# Varying a nanobody against a bacterial carbonic anhydrase

The target, a bacterial carbonic anhydrase: MSHICQALVFRCIDFRLRPGERSDLLAGVGYPGDSYDLVSLAGSAKDILSDQPGEVAMIKKQISISLRLHQIKEVIILLHDNCGAYAIADAEAERQKQVADLAKIKEIINQEFPSLGVKSFIIQGTATGNLSLVPIS

The starting nanobody: QWQLVESGGGLVQAGGSLRLSCTASGFTESPSAMGWYRQTAGNEREWVAFIKDDGKTNYADSVKGRFTISRDNAKNTVYLQMNSLKPEDTAVYYCAAGPETSTVIKLYWGQGTPVTVSS

This is the structural model for those sequences.
């Protein structure tokens, strides 16, 4: 019997995003605790923009698996501030790059998986531990 | 500022039922999601049930088939109907809500309402 969940979440490996209140950041948008599939990679879903076809295919494969096995309806992409995978020292430059990347990622997923919704957020407060979500359209 | 007020907790025998309610106030639009957590002494708070503004629900495995969450968007109120209660359901139940129109999404909490299920 198949297991159903509504979302697949991509999130960074950064250990500062781990447990407690971080695991419930998405509860405010309806996805508490373990109610979603999770892929944790350096840079979240950033590799869907890679020049390396294998890296792109890997991200798309995770979406396909969650869609097939768990009948997900949306993909949620979480980037975070102070992110080593971006390697950009200036916080404003990092944010501008992240917003631009999220738009590109959303377009690719919408084209490849037109039945899925895509929501994007940047996690703030990584350095302080006071985490919150900024929605990115 | 956001305030969440729970009610409906109390003492009930195993097999019985309780209905919890929680009203959210202090915001201009309906929360994007509302739900319930519970906590026993010495343990981390665990999620129980959540409902989105479109009516879609998520339930923890331990309560599926026994608990039903619903919301009244006009009143910004969420309800948790708890049937077939077991002693292990004994906990303080906390309401939680996330604002839909906030530029920063954070989960807001109520003060908690205790539920005791006796055998």
């Amino acid at each position: 019997m198949s297991h159903i969940c509504q979302a697949l979440v991509f999130r960074c490996i950064d250990f500062r995003l781990r447990p407690g209140e971080r695991s419930d950041l998405l509860a405010g948008v309806g996805y508490p605790g373990d109610s979603y599939d999770l892929v944790s990679l350096a840079g979240s879903a950033k590799d869907i923009l890679s020049d390396q076809p294998g890296e792109v295919a890997m991200i798309k494969k995770q979406i396909s698996i969650s869609l097939r096995l768990h009948q997900i309806k949306e993909v949620i992409i979480l980037l975070h501030d102070n992110c080593g995978a971006y390697a950009i020292a200036d916080a404003e430059a990092e944010r501008q790059k992240q917003v631009a990347d999220l738009a590109k990622i959303k377009e690719i997923i919408n084209q490849e998986f037109p039945s899925l919704g895509v929501k994007s957020f940047i996690i703030q407060g990584t350095a302080t531990g006071n985490l919150s979500l900024v929605p990115i359209s | 500022q956001w305030q969440l007020v729970e009610s409906g907790g109390g003492l009930v025998q195993a097999g019985g039922s309780l209905r919890l309610s929680c009203t959210a106030s202090g915001f201009t639009e309906s929360p994007s999601a509302m739900g319930w957590y519970r906590q026993t002494a010495g343990n981390e708070r665990e999620w129980v049930a959540f409902i989105k503004d479109d009516g879609k629900t998520n339930y923890a495995d331990s309560v599926k088939g026994r608990f039903t969450i619903s919301r009244d968007n006009a009143k910004n109120t969420v309800y948790l109907q708890m049937n077939s209660l077991k002693p292990e359901d004994t906990a303080v139940y906390y309401c939680a809500a996330g604002p839909e129109t906030s530029t920063v999404i954070k989960l807001y909490w109520g003060q908690g309402t205790p539920v005791t299920v006796s055998s």

The site centered on target residues D24 to S35, mostly loop, where two glycines left backbone accessible beside the nonpolar A27, V29 and P32. Around them lay the target's Q6, E74 and K119, and a strand running from S132 to P135. The nanobody met this surface with its three binding loops (CDR1 to CDR3) and part of its framework.

Every structure and binding outcome here was computed rather than measured. Numbering is sequential along each chain and follows no antibody scheme. Each mutant was compared with its parent, the best design up to that point, and all replacements were in the nanobody.

## S32G and L107N

S32 in CDR1 hydrogen-bonded to the backbone of target G28, and L107 in CDR3 rested on target A27. With S32G and L107N, predicted binding deteriorated sharply. No reliable pose emerged. Losing either the hydrogen bond or the nonpolar contact could have been responsible.

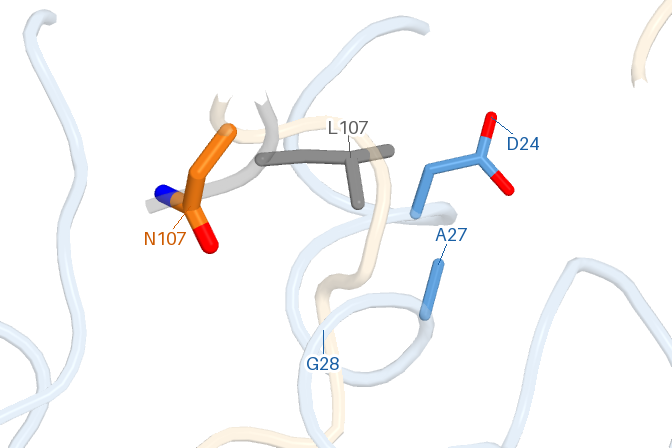
L107N laid onto the parent's pose, with the old side chain in gray, the new one in orange, and target D24, A27 and G28 in blue. The close-ups each come from a single predicted structure, whose polar contacts are dashed; the text counts only contacts that most of the models share.

## T103L

T103 in CDR3 only brushed target L133, V134 and P135. The model suggested that T103L greatly hindered recognition. The mutant could not be placed with confidence, so contacts offered no explanation, though the loop may have accommodated a larger side chain poorly.

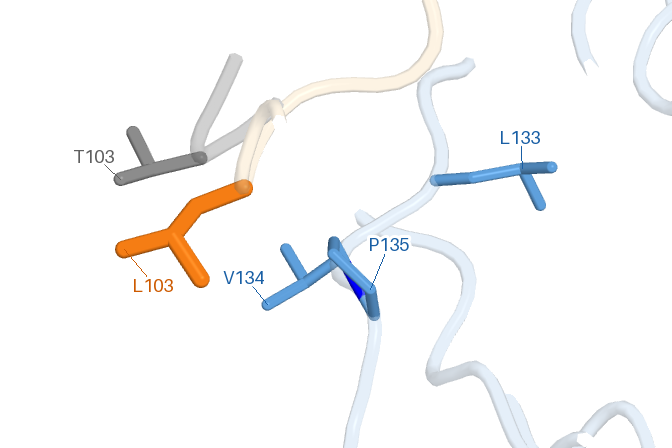
T103L laid onto the parent's pose, beside target L133, V134 and P135.

## S32N and K52R

S32N altered the serine bonded to target G28. K52R altered a CDR2 lysine that lay against target G30, hydrogen-bonded to Y31 and formed a salt bridge with E74, close to the like-charged K119. The pair was predicted to enhance affinity and became the parent.

N32 merely grazed target G28 and V29. R52 kept the lysine's contacts and added packing against target Y31, while the nanobody's W47 gained a hydrogen bond to target D34. Arginine's broad, flat charged group may have suited a spot between a tyrosine and a glutamate, but neither replacement was tested alone.

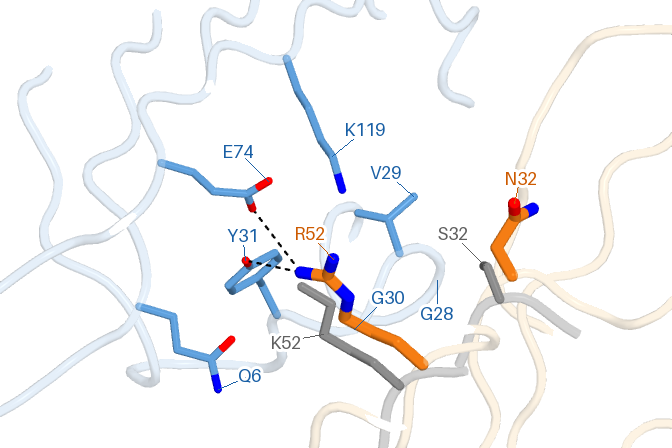
K52R and S32N with target G28, V29, G30, Y31, E74 and K119.

## K106R

K106 in CDR3 hydrogen-bonded to target N130. With K106R, computed binding remained about the same, and the parent was retained. Arginine gave up that bond and leaned on target S132, apparently an even trade that preserved the positive charge.

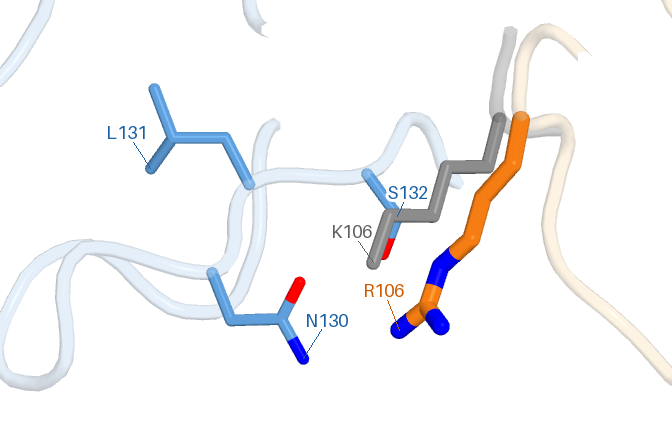
K106R beside target N130, L131 and S132.

## T103P

T103P replaced the threonine that skimmed target L133 to P135. In the model, it strongly impaired recognition. Proline made the same faint contacts, so these did not explain the drop. Its ring restricts the backbone and removes an amide hydrogen, which may have disfavored the shape CDR3 needed.

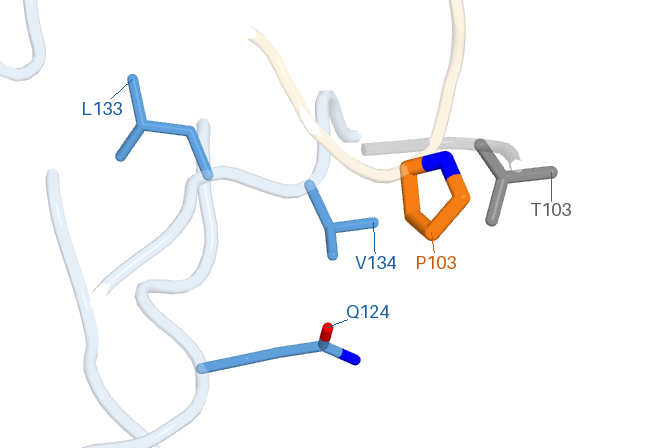
T103P near target Q124, L133 and V134.

## N58S and T103P

Here T103P was paired with N58S in CDR2, where asparagine hydrogen-bonded to the backbone of target G30 and sat against S35. This mutant was predicted to reduce affinity greatly.

The shorter serine lost the backbone bond, proline still touched the target only lightly, and the nanobody's W47 lost its bond to target D34. Since T103P alone had been so costly, serine's share remained uncertain.

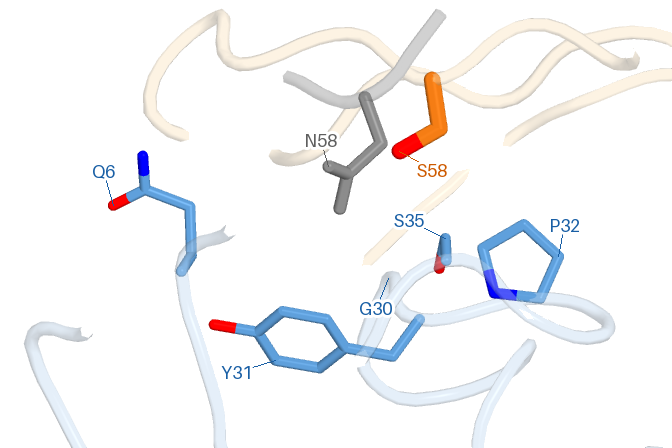
N58S with target G30, Y31, P32 and S35.

## T57Y and I105L

T57 in CDR2 made a backbone hydrogen bond to target Q6. I105 in CDR3 nestled against target G28, V29 and P135 and bonded backbone to backbone with L133. With T57Y and I105L, predicted binding fell far below the parent's.

No trustworthy pose was found. Leucine branches farther from the backbone than isoleucine and may have fitted the patch poorly, or the bulky tyrosine may have disturbed CDR2.

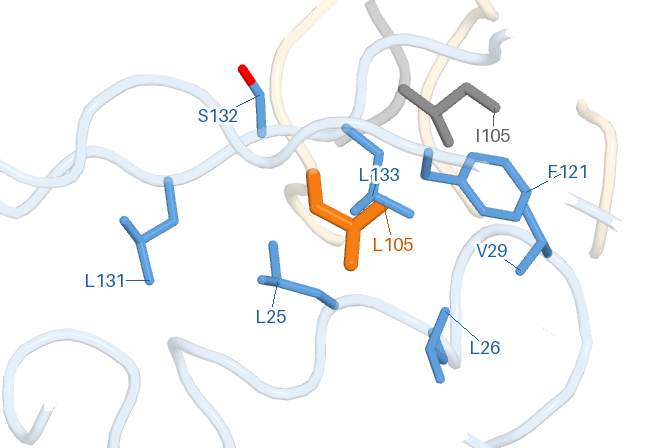
I105L laid onto the parent's pose, near target V29, F121 and L133.

## P99V and T103G

Both replacements lay in CDR3, where P99 had no consistent target contact and T103 grazed target L133 to P135. The model suggested that P99V with T103G enhanced recognition, and both were carried forward.

The contacts were essentially unchanged and did not explain the gain. Removing a proline and adding a glycine each give the backbone more freedom, so the loop may have settled more comfortably. Either replacement, or both, could have contributed.

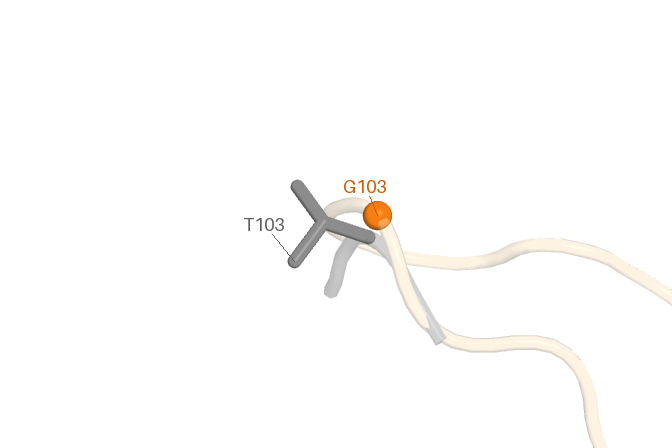
T103G, with no target residue close enough to be drawn.

## G98H and V104T

In CDR3, G98 lightly touched target G28, and V104 skimmed target Q124 and S132 to V134. G98H with V104T was computed to be strongly affinity-reducing. The pose was uncertain. Histidine may have crowded a space that suited glycine, or threonine's hydroxyl may have been unwelcome in place of a valine methyl group.

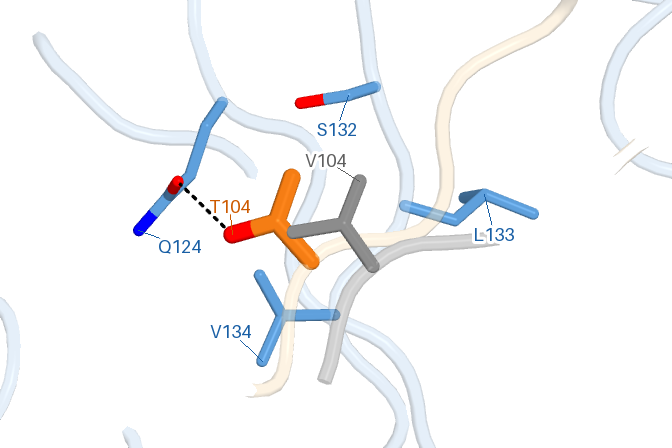
V104T with target Q124, S132, L133 and V134.

## G98R and E100Y

G98R changed the same glycine near target G28, and E100Y changed a CDR3 glutamate that just reached target P135. Modelled binding deteriorated severely, again without a dependable pose. Both mutants with a large residue at 98 fared badly, consistent with a need for glycine there, although each carried a second replacement.

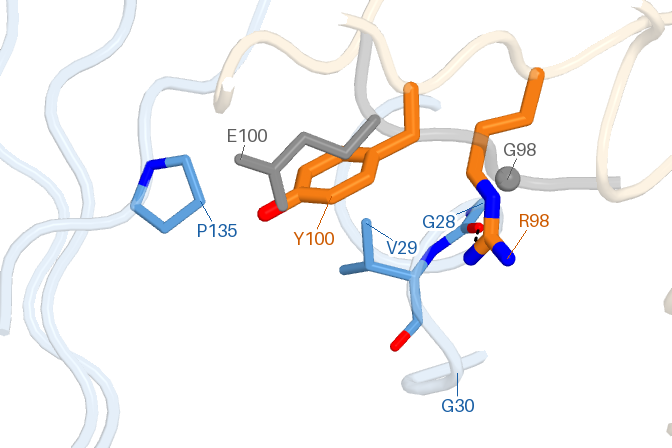
E100Y and G98R with target G28, V29, G30 and P135.

## K56I

K56 in CDR2 made only glancing contact with target Q6 in the parent. The model indicated that K56I improved recognition, and this mutant became the parent.

Isoleucine packed against target Q6, and the nanobody's N58 gained contact with target Y31. The nanobody's R52 now lay against target K119 and lost its contacts with G30 and Y31, including the hydrogen bond. A compact nonpolar side chain may have covered Q6 better than a flexible lysine, and shedding a positive charge near R52 may also have helped.

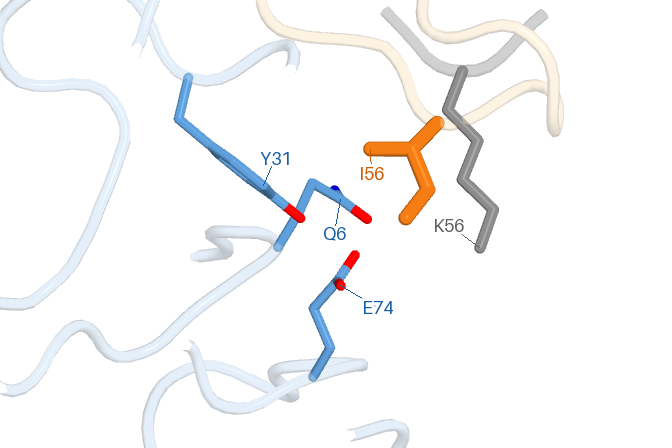
K56I with target Q6, Y31 and E74.

## N58I and G103Y

N58 now bonded to the backbone of target G30 and packed against Y31 and S35, while G103 brushed target L133 to P135. N58I with G103Y was predicted to reduce affinity.

Both new side chains made only light contact. Isoleucine's side chain cannot form hydrogen bonds, so losing the link to target G30 was a plausible cause, though giving up glycine at 103 could also have mattered.

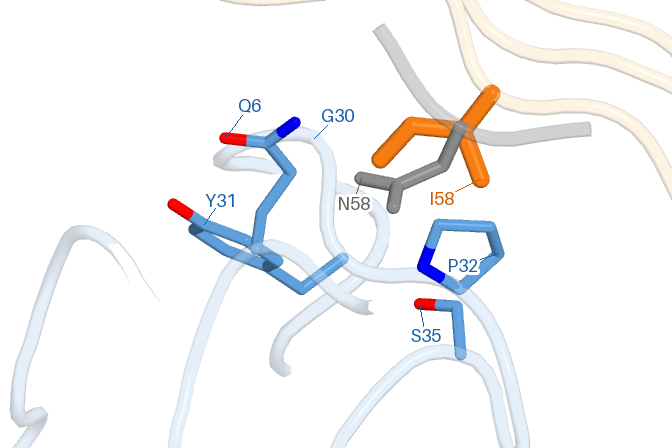
N58I beside target G30, Y31, P32 and S35.

## I56A and I105Y

I56 rested on target Q6, and I105 on target G28, V29 and P135. With I56A and I105Y, predicted binding worsened greatly.

Alanine no longer held contact with target Q6. Tyrosine kept the backbone bond to target L133 and reached F121 but left G28, and the nanobody's A33 came away from target V29. Too little side chain at 56, too much at 105, or both could have accounted for the loss.

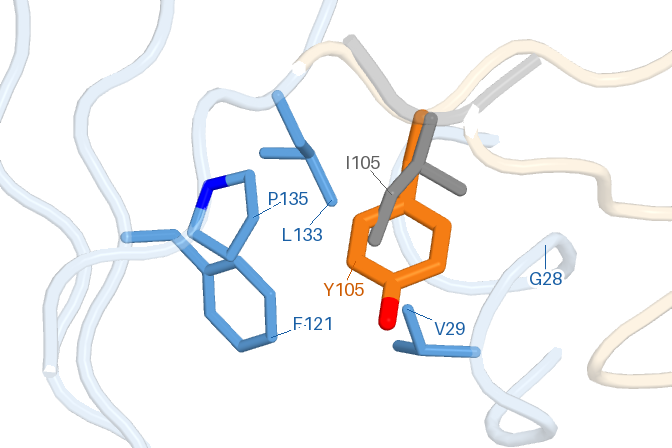
I105Y among target G28, V29, F121, L133 and P135.

## A33G and I56Y

A33 in CDR1 set its methyl group against target V29, while I56 covered target Q6. The model suggested that A33G with I56Y severely hindered recognition.

Tyrosine both packed against target Q6 and hydrogen-bonded to it, but glycine had no steady contact, and the nanobody's W47 lost its bond to target D34. The missing methyl may have outweighed the new bond, although tyrosine's bulk could not be ruled out.

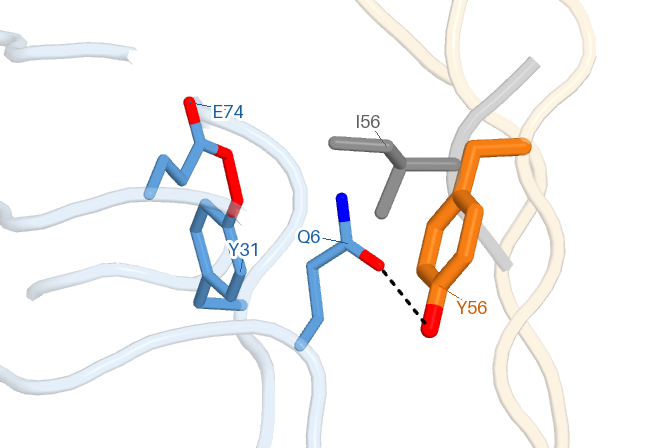
I56Y with target Q6, Y31 and E74.

## N58D

N58D swapped the amide that bonded to target G30, beside Y31 and S35, for a carboxylate of similar size. The replacement was computed to be affinity-reducing.

Aspartate retained only a light touch on target S35. Its charged side chain cannot donate a hydrogen bond, which suggested that asparagine had served as a donor to the target backbone.

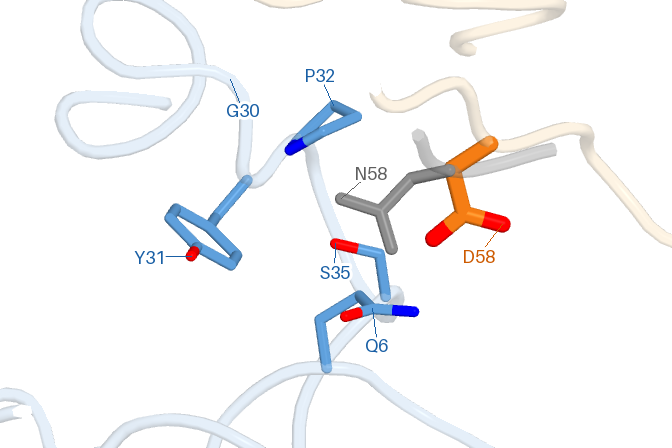
N58D near target G30, Y31, P32 and S35.

## A33Q

A33Q lengthened the small side chain resting on target V29. Relative to the parent, predicted binding deteriorated steeply. Glutamine touched more of the target, spanning G28, V29 and G30, but probably crowded the loop or buried a polar amide without a partner. Together with the A33G mutant, this pointed to a space about the size of a methyl group.

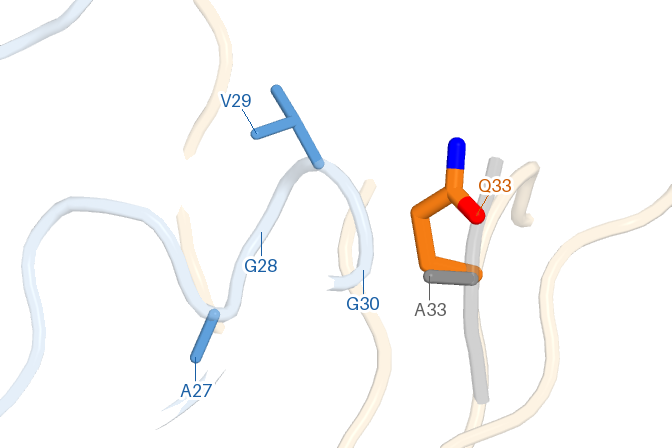
A33Q with target A27, G28, V29 and G30.

## F50M and N58Y

F50 in CDR2 lay against target A27 and P32, and N58 held its bond to target G30. In the model, F50M with N58Y greatly weakened recognition.

Methionine kept phenylalanine's partners, while tyrosine packed against target P32 and S35 without the backbone bond. The nanobody also lost R52's salt bridge to target E74, A33's contact with target V29 and W47's with target S35. The large tyrosine may have displaced its neighbors, but its effect was not isolated.

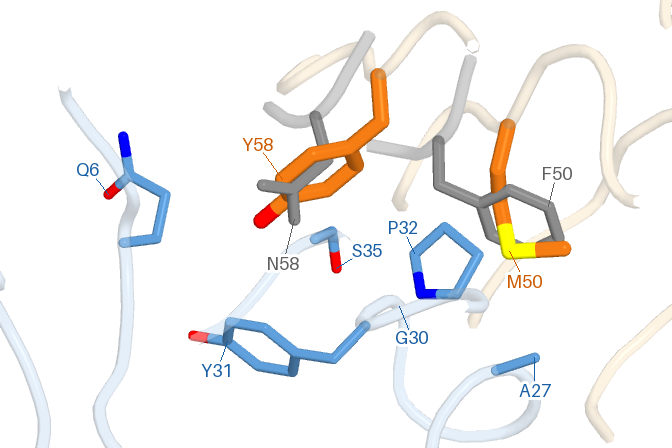
N58Y and F50M with target A27, G30, Y31, P32 and S35.

## N58L and G103P

N58L removed the amide bonded to target G30, and G103P replaced the glycine skimming target L133 to P135. The pair was predicted to lower affinity.

Leucine only grazed target G30 and S35, proline's contacts stayed faint, and the nanobody's A33 lost its packing on target V29. The missing hydrogen bond and a stiffer loop were both plausible causes. The drop was smaller than for T103P in an earlier parent, so proline's cost may have depended on its surroundings.

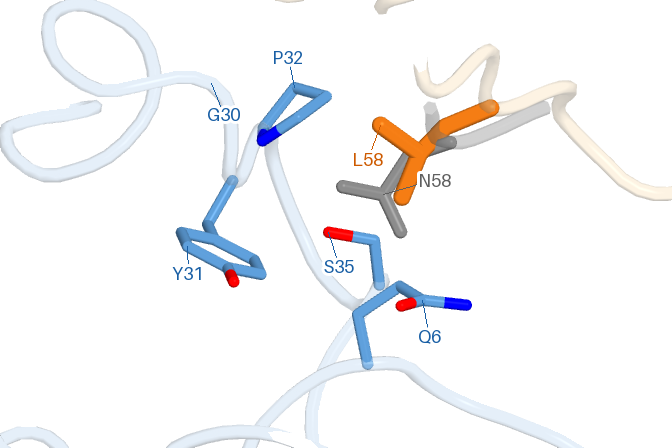
N58L beside target G30, Y31, P32 and S35.

## The resulting design

The best design overall was the K56I mutant: QWQLVESGGGLVQAGGSLRLSCTASGFTESPNAMGWYRQTAGNEREWVAFIRDDGITNYADSVKGRFTISRDNAKNTVYLQMNSLKPEDTAVYYCAAGVETSGVIKLYWGQGTPVTVSS

It carried S32N, K52R, K56I, P99V and T103G. It was predicted to bind far better than the starting nanobody, and its interface was modelled with confidence.

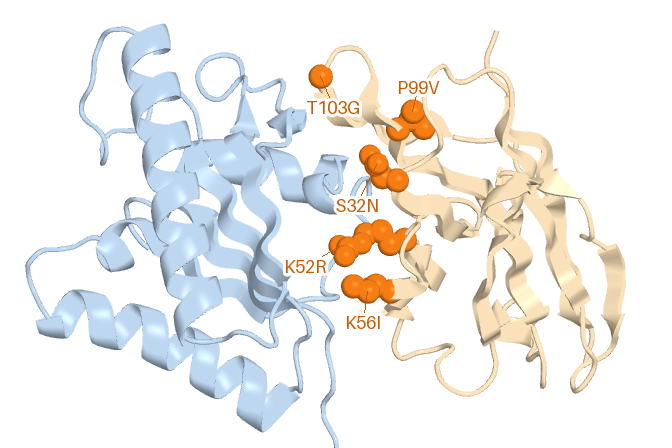
The whole final complex, with the target in pale blue, the nanobody in pale orange and the side chains that differ from the start as orange spheres.

## What this target wants from a binder

The predictions favored closely fitted nonpolar side chains: nanobody A33 on target V29, F50 on target A27 and P32, I56 on target Q6, L107 on target A27, and I105 between target V29 and P135, with its backbone bonded to target L133. Single replacements supported the choices at 33 and 56, while the evidence for 50, 105 and 107 came only from pairs.

Among polar residues, the predictions favored asparagine at 58, bonded to the backbone of target G30, and every mutant that replaced it fared worse. The best design also had arginine at 52, paired with target E74. Framework Y37 and W47 hydrogen-bonded to target D24 and D34, respectively, but were never varied. In CDR3, the preferred combination was glycine at 98 and 103 with valine at 99, while lysine and arginine served about equally at 106.

The predictions disfavored leucine or proline at 103, glutamine at 33 and, less certainly, bulk at 98. Extra contacts were no guarantee of stronger predicted binding: every mutant after K56I restored R52's hydrogen bond to target Y31, yet all fell behind the parent. The modelled site appeared to favor side chains of fitting size, an amide at 58 and a CDR3 with room to bend.